# Mutating a nanobody against a bacterial YciI family protein

The starting design was a 126-residue nanobody (VHH) that could not be placed on its target, a bacterial YciI family protein, with any confidence. All structures and binding effects here were predicted by computation, and none was measured.

Target sequence: MQFMLLIHGDERISNAATPPDATVMSPAYTAYNAALVKSGAMIAGSRLRPTSDATSVRIRNGRTEVLNGPYAETKEQFGGYYLIEAPDLDAAMDWATKCPATQTGTIEVRPVVAN

Starting nanobody: QVQLVESGGGLVQAGGSLRLSCAASGNIRYIEIMGWYRQTPGSQRELVATIDSDDSNSAGNTNYVDSVKGRFTISGDNAKNTVYLQMSSLKPEDTAVYYCNLLAMDYSDPLWGFYWGQGTQVTVSS

Predicted complex (target, then binder):
């Protein structure tokens, strides 16, 4: 089964700990990513650029509406993700609890619709 | 942007050998892990082997799935940004599309990225 680990956090905290222009990966994320790869669970993952780089689009009454900035105006913003292969939700939750992002934010674990 | 290209696949008889290569191109700053996965139709992609990148090729840690231990050898050449999979004593069960992957940082993104190649077919006839 595939699961999304959707990482939400306060950008002020995340940017202070790991600035966007940092030249090295944090040791905690290095270890976590290595564990995912070596287990075979890693499918994809990335950190997103800051919400100041976000653009949102929708169509309402036949009109295209474009918003600069994040769609959701929340204290914790969507900032990154993993797509993982795990046998069940319990295994996916185990990966989520090991992620460094749980210390400063929240991970939403969501099953992907099967093909 | 980082791109991976696999080569060395083909048709081989059971008991034979193949060597797969995967060359990474683009503005690569640092490679953390290189690996090989494989996939058969209707199945999920499965891990085959990984190798940690370090300052020296001889010090990299390797990891293998049990079904290939003793038959497959993963190795890397950091100077060429290339990973190899030497496959020996091939079995029909090894028939799959083989994908290389790379956990790396590039110069355009100060964070890591996880990259996949497009795959190379290995077919082992009985």
């Amino acid at each position: 089964m595939q699961f999304m680990l959707l990482i939400h956090g306060d950008e002020r905290i995340s940017n202070a700990a790991t600035p966007p222009d940092a030249t090295v990966m944090s040791p905690a994320y290095t270890a976590y990513n290595a564990a995912l790869v070596k287990s075979g669970a890693m499918i994809a993952g990335s950190r997103l650029r800051p919400t100041s780089d976000a653009t949102s689009v929708r169509i309402r009454n036949g009109r295209t509406e474009v918003l600069n900035g994040p769609y959701a105006e929340t204290k914790e913003q969507f900032g990154g993700y993993y797509l993982i292969e795990a046998p069940d939700l319990d295994a996916a939750m185990d990966w989520a609890t090991k992620c460094p992002a749980t210390q400063t934010g929240t991970i939403e674990v969501r099953p992907v619709v099967a093909n | 942007q980082v791109q991976l290209v696999e080569s060395g696949g083909g048709l081989v008889q059971a008991g034979g050998s193949l060597r797969l290569s995967c060359a990474a191109s683009g503005n690569i700053r640092y490679i953390e892990i290189m690996g090989w996965y494989r996939q058969t139709p209707g199945s999920q992609r499965e891990l085959v082997a990984t190798i940690d990148s370090d300052d020296s090729n001889s010090a990299g840690n390797t990891n293998y799935v049990d079904s290939v231990k003793g038959r497959f050898t993963i190795s890397g050449d950091n100077a060429k940004n290339t990973v190899y999979l030497q496959m020996s004593s091939l079995k029909p069960e090894d028939t799959a599309v083989y994908y290389c992957n790379l956990l790396a940082m590039d110069y355009s993104d100060p964070l890591w990225g996880f990259y996949w190649g497009q795959g190379t077919q290995v077919t082992v006839s009985s």

Residues are numbered sequentially along each chain, without an antibody numbering scheme. Every mutation was in the binder, and each mutant was built on and compared with the best design so far.

## N57→D

N57→D gave a binder predicted to be about on par with the start. The CDR2 aspartate made no lasting contact, so its charge apparently had no partner on the target. The starting design was kept.

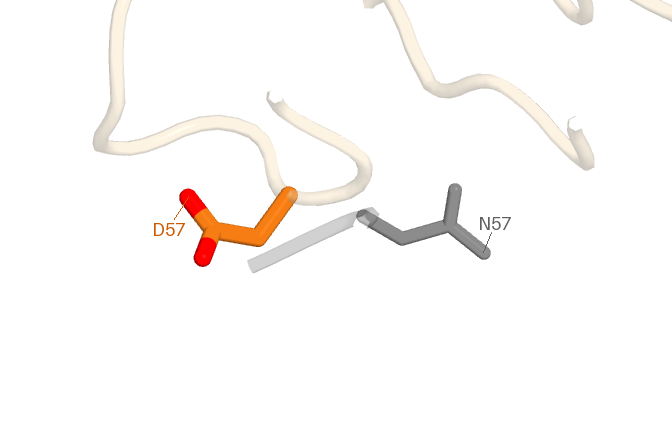
N57→D, with the old binder laid onto the new pose and no target residue near enough to draw; close-ups show old side chains in gray, new ones in orange and target residues in blue. Only one of the repeated predictions is pictured each time, with dashes for its possible hydrogen bonds; a bond that most other predictions lack is treated as absent in the text.

## E32→L/M105→Y

E32→L/M105→Y rendered the binder more potent in the prediction, and both mutations were carried forward. A defined pose emerged, with L32 in CDR1 resting against the target's helical T30. Y105 in CDR3 lay against target M25 and hydrogen-bonded to its backbone. Leucine offers a nonpolar surface, and tyrosine combines a ring with a hydroxyl, so either could have helped.

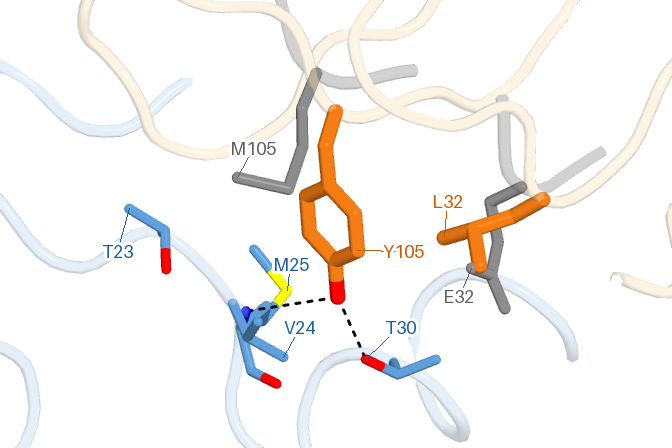
E32→L/M105→Y near target T23, V24, M25 and T30.

## R29→L/Y105→M

Under R29→L/Y105→M, the modelled interaction was disfavoured, and the mutant was dropped. R29 in CDR1 had touched target T23 and hydrogen-bonded to its backbone, as Y105 had with M25. Neither new side chain can donate such a bond, which may explain why the pose became uncertain.

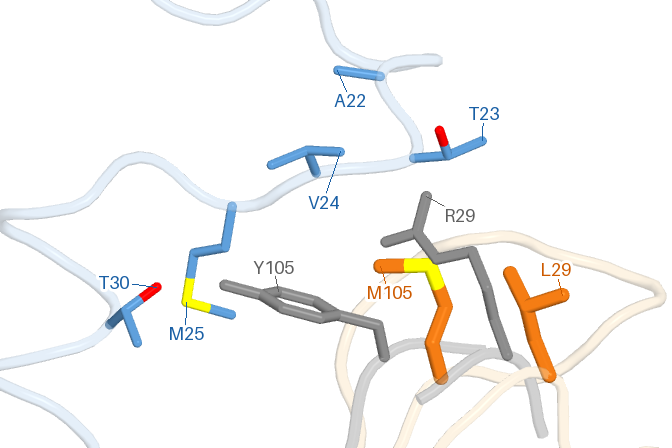
R29→L/Y105→M near target A22 to M25 and T30.

## L103→T/Y105→W

Predicted binding worsened with L103→T/Y105→W, so neither was kept. L103 in CDR3 had sat against N33 and V37 on the target helix, and the mutant had no reliable placement. Threonine is shorter and more polar than leucine, while tryptophan is bulkier than tyrosine and lacks its hydroxyl. Either could have spoiled the fit.

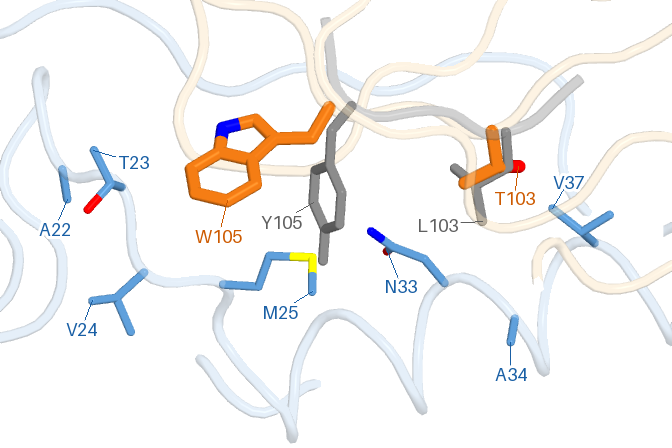
L103→T/Y105→W near target A22 to M25, N33, A34 and V37.

## A104→Q/L111→D

With A104→Q/L111→D, the target was expected to be held more tightly, and this became the best design so far. CDR3 position 104 made no persistent contact before or after. L111 had only grazed target P20, A22 and R47, whereas D111 hydrogen-bonded to S46 on a target strand.

Elsewhere, binder L103 gained contact with target A34, Y105 reached T30, and the P110 backbone bonded to S46, although W112 lost N33. The contacts suggested that aspartate suited this polar spot, but it was not tested apart from Q104.

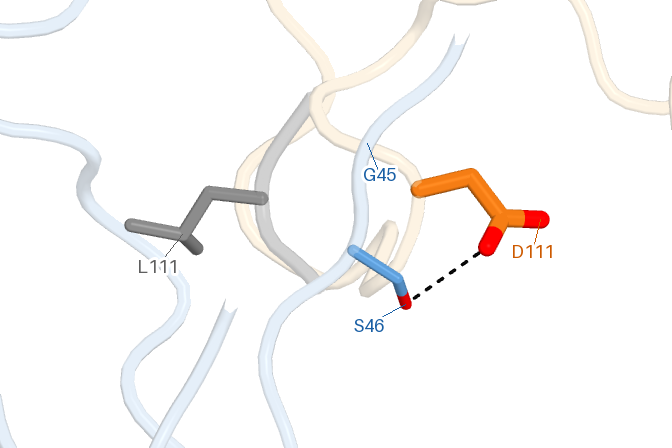
L111→D near target G45 and S46, with the old binder laid onto the new pose.

## L103→Y/D111→K

In the L103→Y/D111→K mutant, predicted recognition was far poorer, and it was discarded. L103 had covered target N33, A34 and V37, and D111 had bonded to S46, but the pose was now unresolved. Tyrosine may have crowded the helix, and lysine may have been repelled by target R47.

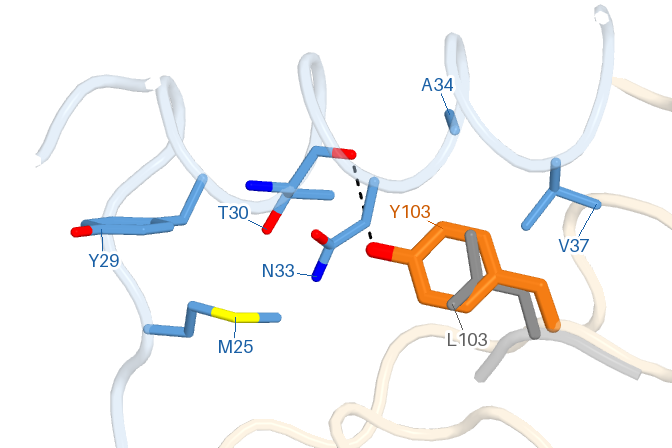
L103→Y near target M25, Y29, T30, N33, A34 and V37.

## L103→I/D111→L

L103→I/D111→L was likely a much poorer binder and was set aside. No dependable pose remained. Leucine at 111 could not form the hydrogen bond to target S46, yet earlier designs had docked with it. Isoleucine, which branches nearer the backbone, may therefore also have fitted the target helix badly.

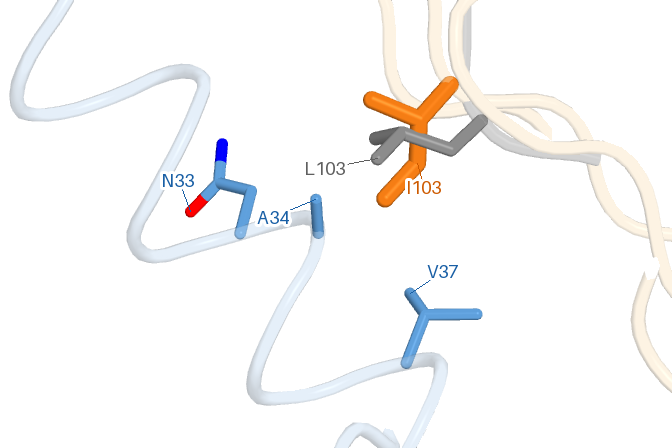
L103→I near target N33, A34 and V37.

## F114→L

F114→L alone made the binder less potent in the model, so phenylalanine stayed. This CDR3 ring had lain across target V37, M42 and I43, a nonpolar patch running from helix to strand. With leucine the placement became doubtful, suggesting that the patch needed a broad, flat side chain as well as a greasy one.

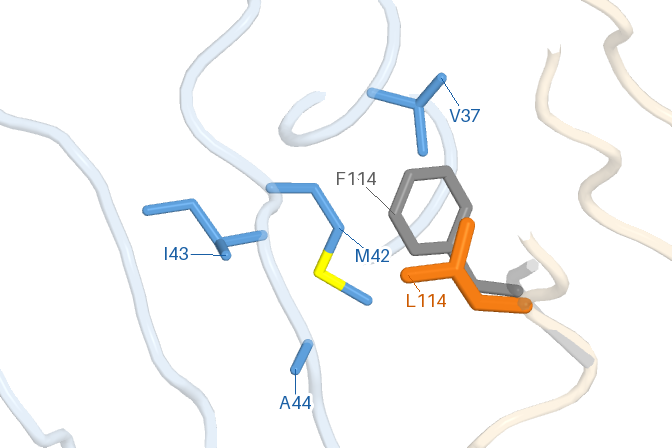
F114→L near target V37, M42, I43 and A44.

## I33→H/D111→K

Under I33→H/D111→K, the computed interaction was strongly disfavoured, and the mutant was rejected. I33 in CDR1 had nestled against target A34, V37 and K38, and D111 had bonded to S46. No clear binding mode survived. A polar ring on the helix or a positive charge near target R47 could each have been responsible.

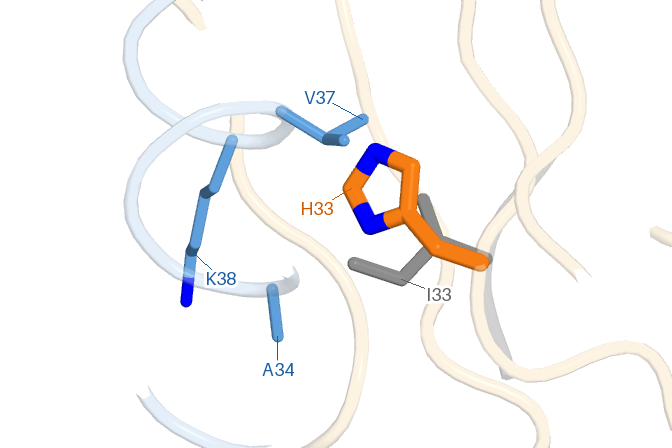
I33→H near target A34, V37 and K38.

## T50→M

Predicted binding declined with T50→M, and threonine was retained. This CDR2 residue had only brushed target V37 and K38, yet the mutant lacked a trustworthy pose. Such light contact did not explain the loss, though there may have been little room for a longer side chain.

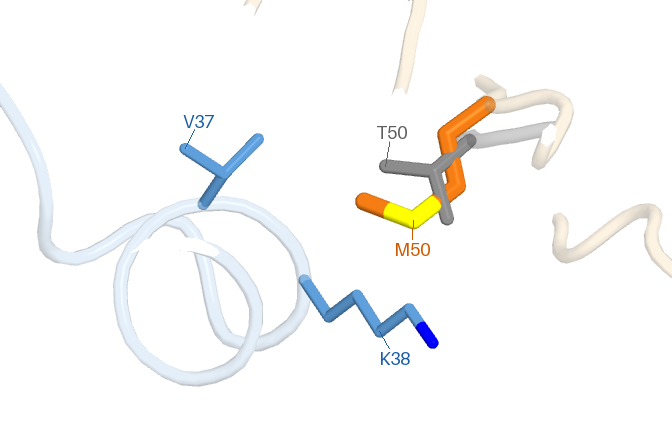
T50→M near target V37 and K38.

## L103→I/W112→T

With L103→I/W112→T, the target was expected to be held far more weakly, so the pair was abandoned. W112 in CDR3 had spread over target Y29, M42, G45, S46, R47 and Y82 and hydrogen-bonded to the Y81 backbone. Threonine could hardly cover that surface, and the pose was no longer defined. The accompanying change to L103, on the target helix, may have shared the blame.

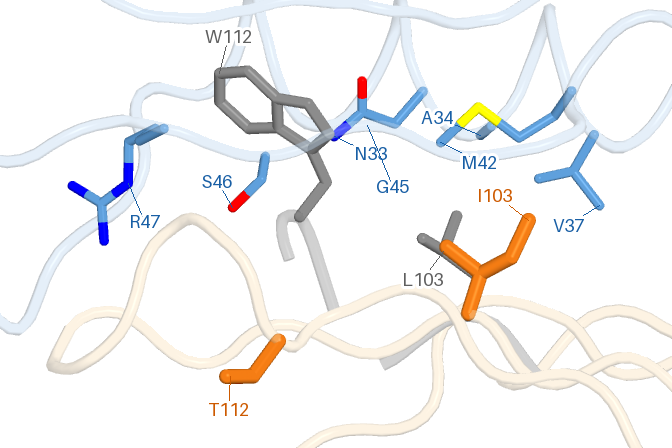
L103→I/W112→T laid onto the earlier design's pose, near target N33, A34, V37, M42 and G45 to R47.

## P110→E/F114→I

In the P110→E/F114→I mutant, modelled recognition was poorer, and it was not adopted. The backbone of P110 in CDR3 had hydrogen-bonded to target S46 and R47, whereas E110 lay against A22 and V24. I114 kept only M42 of the patch that phenylalanine had covered.

Binder D111 also lost its bond to target S46, Y107 left V24, and W112 traded Y29 for N33. CDR3 appeared to have shifted, perhaps through losing proline's rigidity, the aromatic ring, or both.

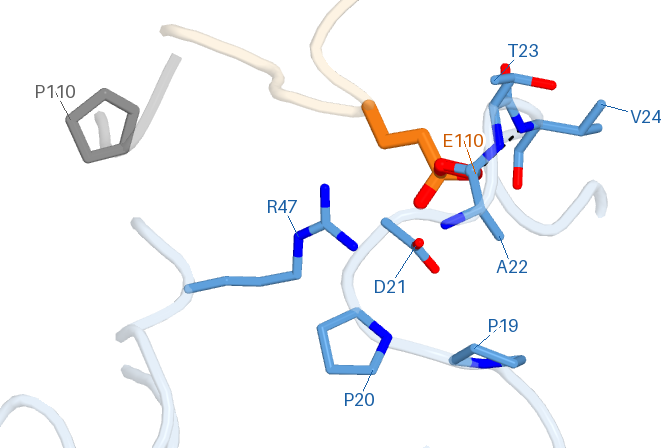
P110→E near target P19 to V24 and R47, with the old binder laid onto the new pose.

## L103→I/P110→A

L103→I/P110→A was predicted to be a far poorer binder and went no further. Neither the contact of L103 with the target helix nor the backbone bonds from P110 to target S46 and R47 could be confirmed in the uncertain pose. Alanine may have loosened the loop, but every mutant containing I103 fared this badly.

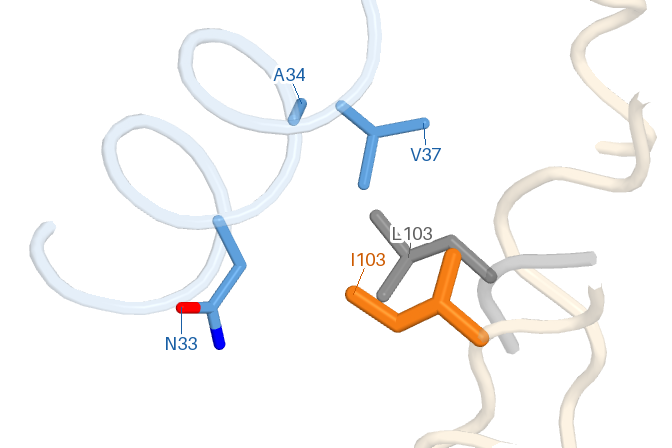
L103→I near target N33, A34 and V37.

## P110→S/F114→M

P110→S/F114→M lowered predicted potency, leaving the best design so far unchanged. The mutant could not be placed reliably. Serine plausibly relaxed the backbone that had bonded to target S46 and R47, while flexible methionine may have been a poor substitute for a ring over V37, M42 and I43.

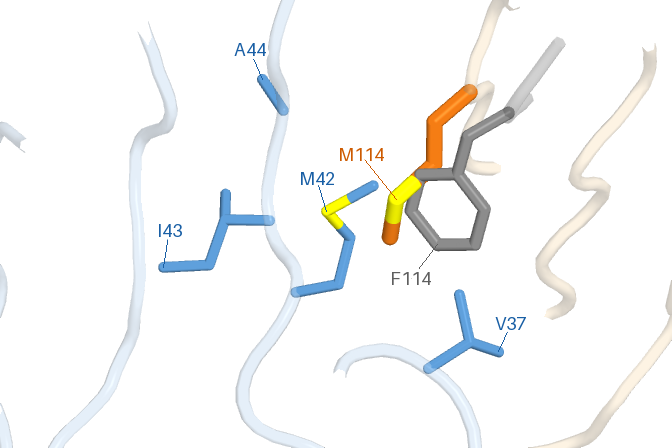
F114→M near target V37, M42, I43 and A44.

## I33→E/T50→I

Under I33→E/T50→I, the modelled interaction was heavily disfavoured, and both were discarded. Binder I33 and, more lightly, T50 had touched the target helix around V37 and K38, but the mutant had no settled pose. Glutamate might have paired with K38, yet it also brought charge against nonpolar A34 and V37. Extra bulk at position 50 could have contributed too.

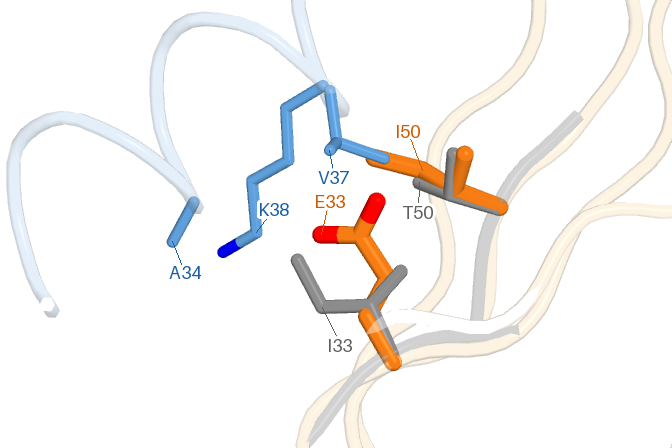
I33→E/T50→I laid onto the earlier design's pose, near target A34, V37 and K38.

## D109→T

Predicted binding improved greatly with D109→T, which was carried forward. D109 in CDR3 had only skimmed target R47, and T109 made no stable contact, so the benefit seemed indirect. Binder D111 now formed a salt bridge with R47, and W112 regained target N33. The P110 backbone exchanged its earlier bonds to S46 and the R47 backbone for a different bond to R47, while L103 lost A34.

Removing a nearby negative charge may have let the loop settle with D111 facing the arginine.

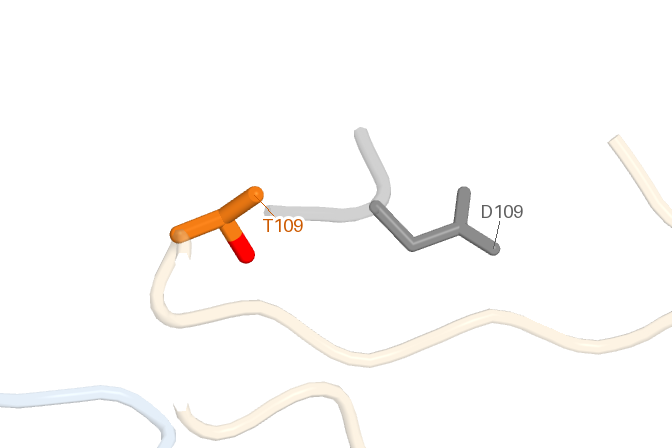
D109→T, with the old binder laid onto the new pose and no target residue near enough to draw.

## Y105→W/W112→K

With Y105→W/W112→K, a far weaker hold on the target was expected, and the mutant was dropped. Y105 had lain against target M25 and T30, bonding to the T30 backbone, while W112 had covered N33, M42, G45 and Y82. The pose became indeterminate, plausibly because the tyrosine hydroxyl was gone or because a charged chain had replaced a broad ring.

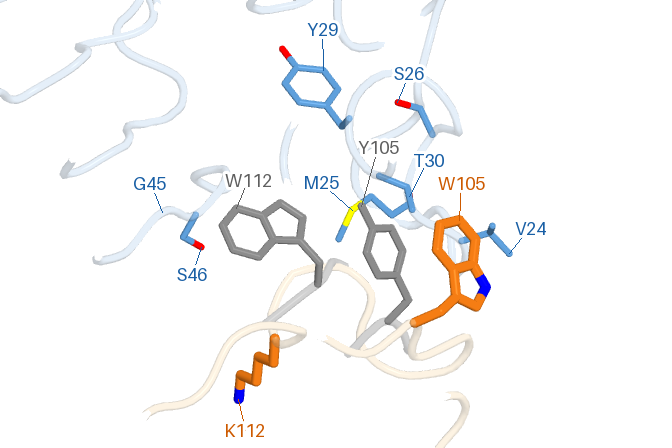
Y105→W/W112→K near target V24, M25, S26, Y29, T30, G45 and S46.

## L103→Y/Y105→D

In the L103→Y/Y105→D mutant, computed recognition was far poorer, and neither mutation was kept. No convincing pose was found. Tyrosine may have been too large for the leucine's place against target N33 and V37, and aspartate lacked the ring and reach that had served at M25 and T30.

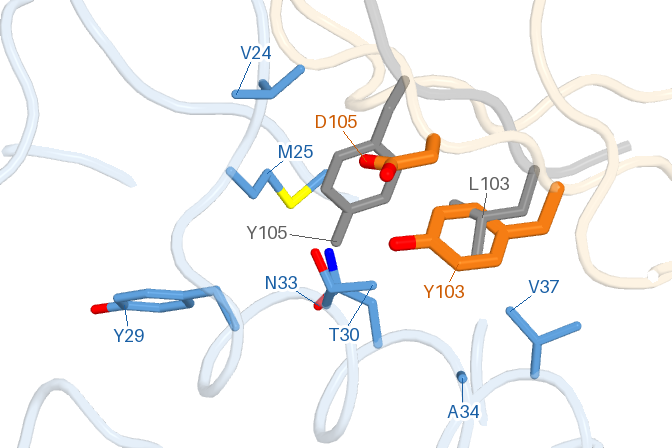
L103→Y/Y105→D near target V24, M25, Y29, T30, N33, A34 and V37.

## The final design and what the target wants

The best design overall carried E32→L/A104→Q/M105→Y/D109→T/L111→D. It was predicted to bind far better than the start, although its interface was modelled with only moderate confidence.

Final nanobody: QVQLVESGGGLVQAGGSLRLSCAASGNIRYILIMGWYRQTPGSQRELVATIDSDDSNSAGNTNYVDSVKGRFTISGDNAKNTVYLQMSSLKPEDTAVYYCNLLQYDYSTPDWGFYWGQGTQVTVSS

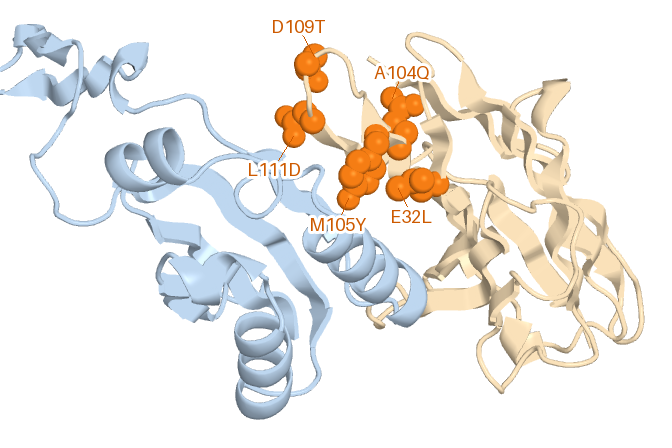
The whole final complex, with the target in pale blue, the binder in pale orange and side chains that differ from the start as orange spheres.

CDR3 carried most of the interface. Support came from binder D52, which formed a salt bridge with target K38, and from the framework. There, binder Y37, N63 and W116 hydrogen-bonded to the backbones of target V37, K38 and I43 respectively, and Q44 touched target E85. None of these supporting residues was varied.

The predictions favoured nonpolar binder residues I33 and L103 against the target helix around V37, with a small T50 alongside. They favoured aromatic CDR3 side chains: Y105 at target M25 and T30, W112 over M42, G45 and Y82, and F114 across V37, M42 and I43. Near target R47, they favoured proline at 110, aspartate at 111 and neutral threonine at 109.

They argued against losing the ring at 114 or lengthening the side chain at 50, each tested alone. On the weaker evidence of paired mutations, they also argued against polar residues at 33, lysine at 111, and replacing L103, Y105, P110 or W112, even with a similar side chain.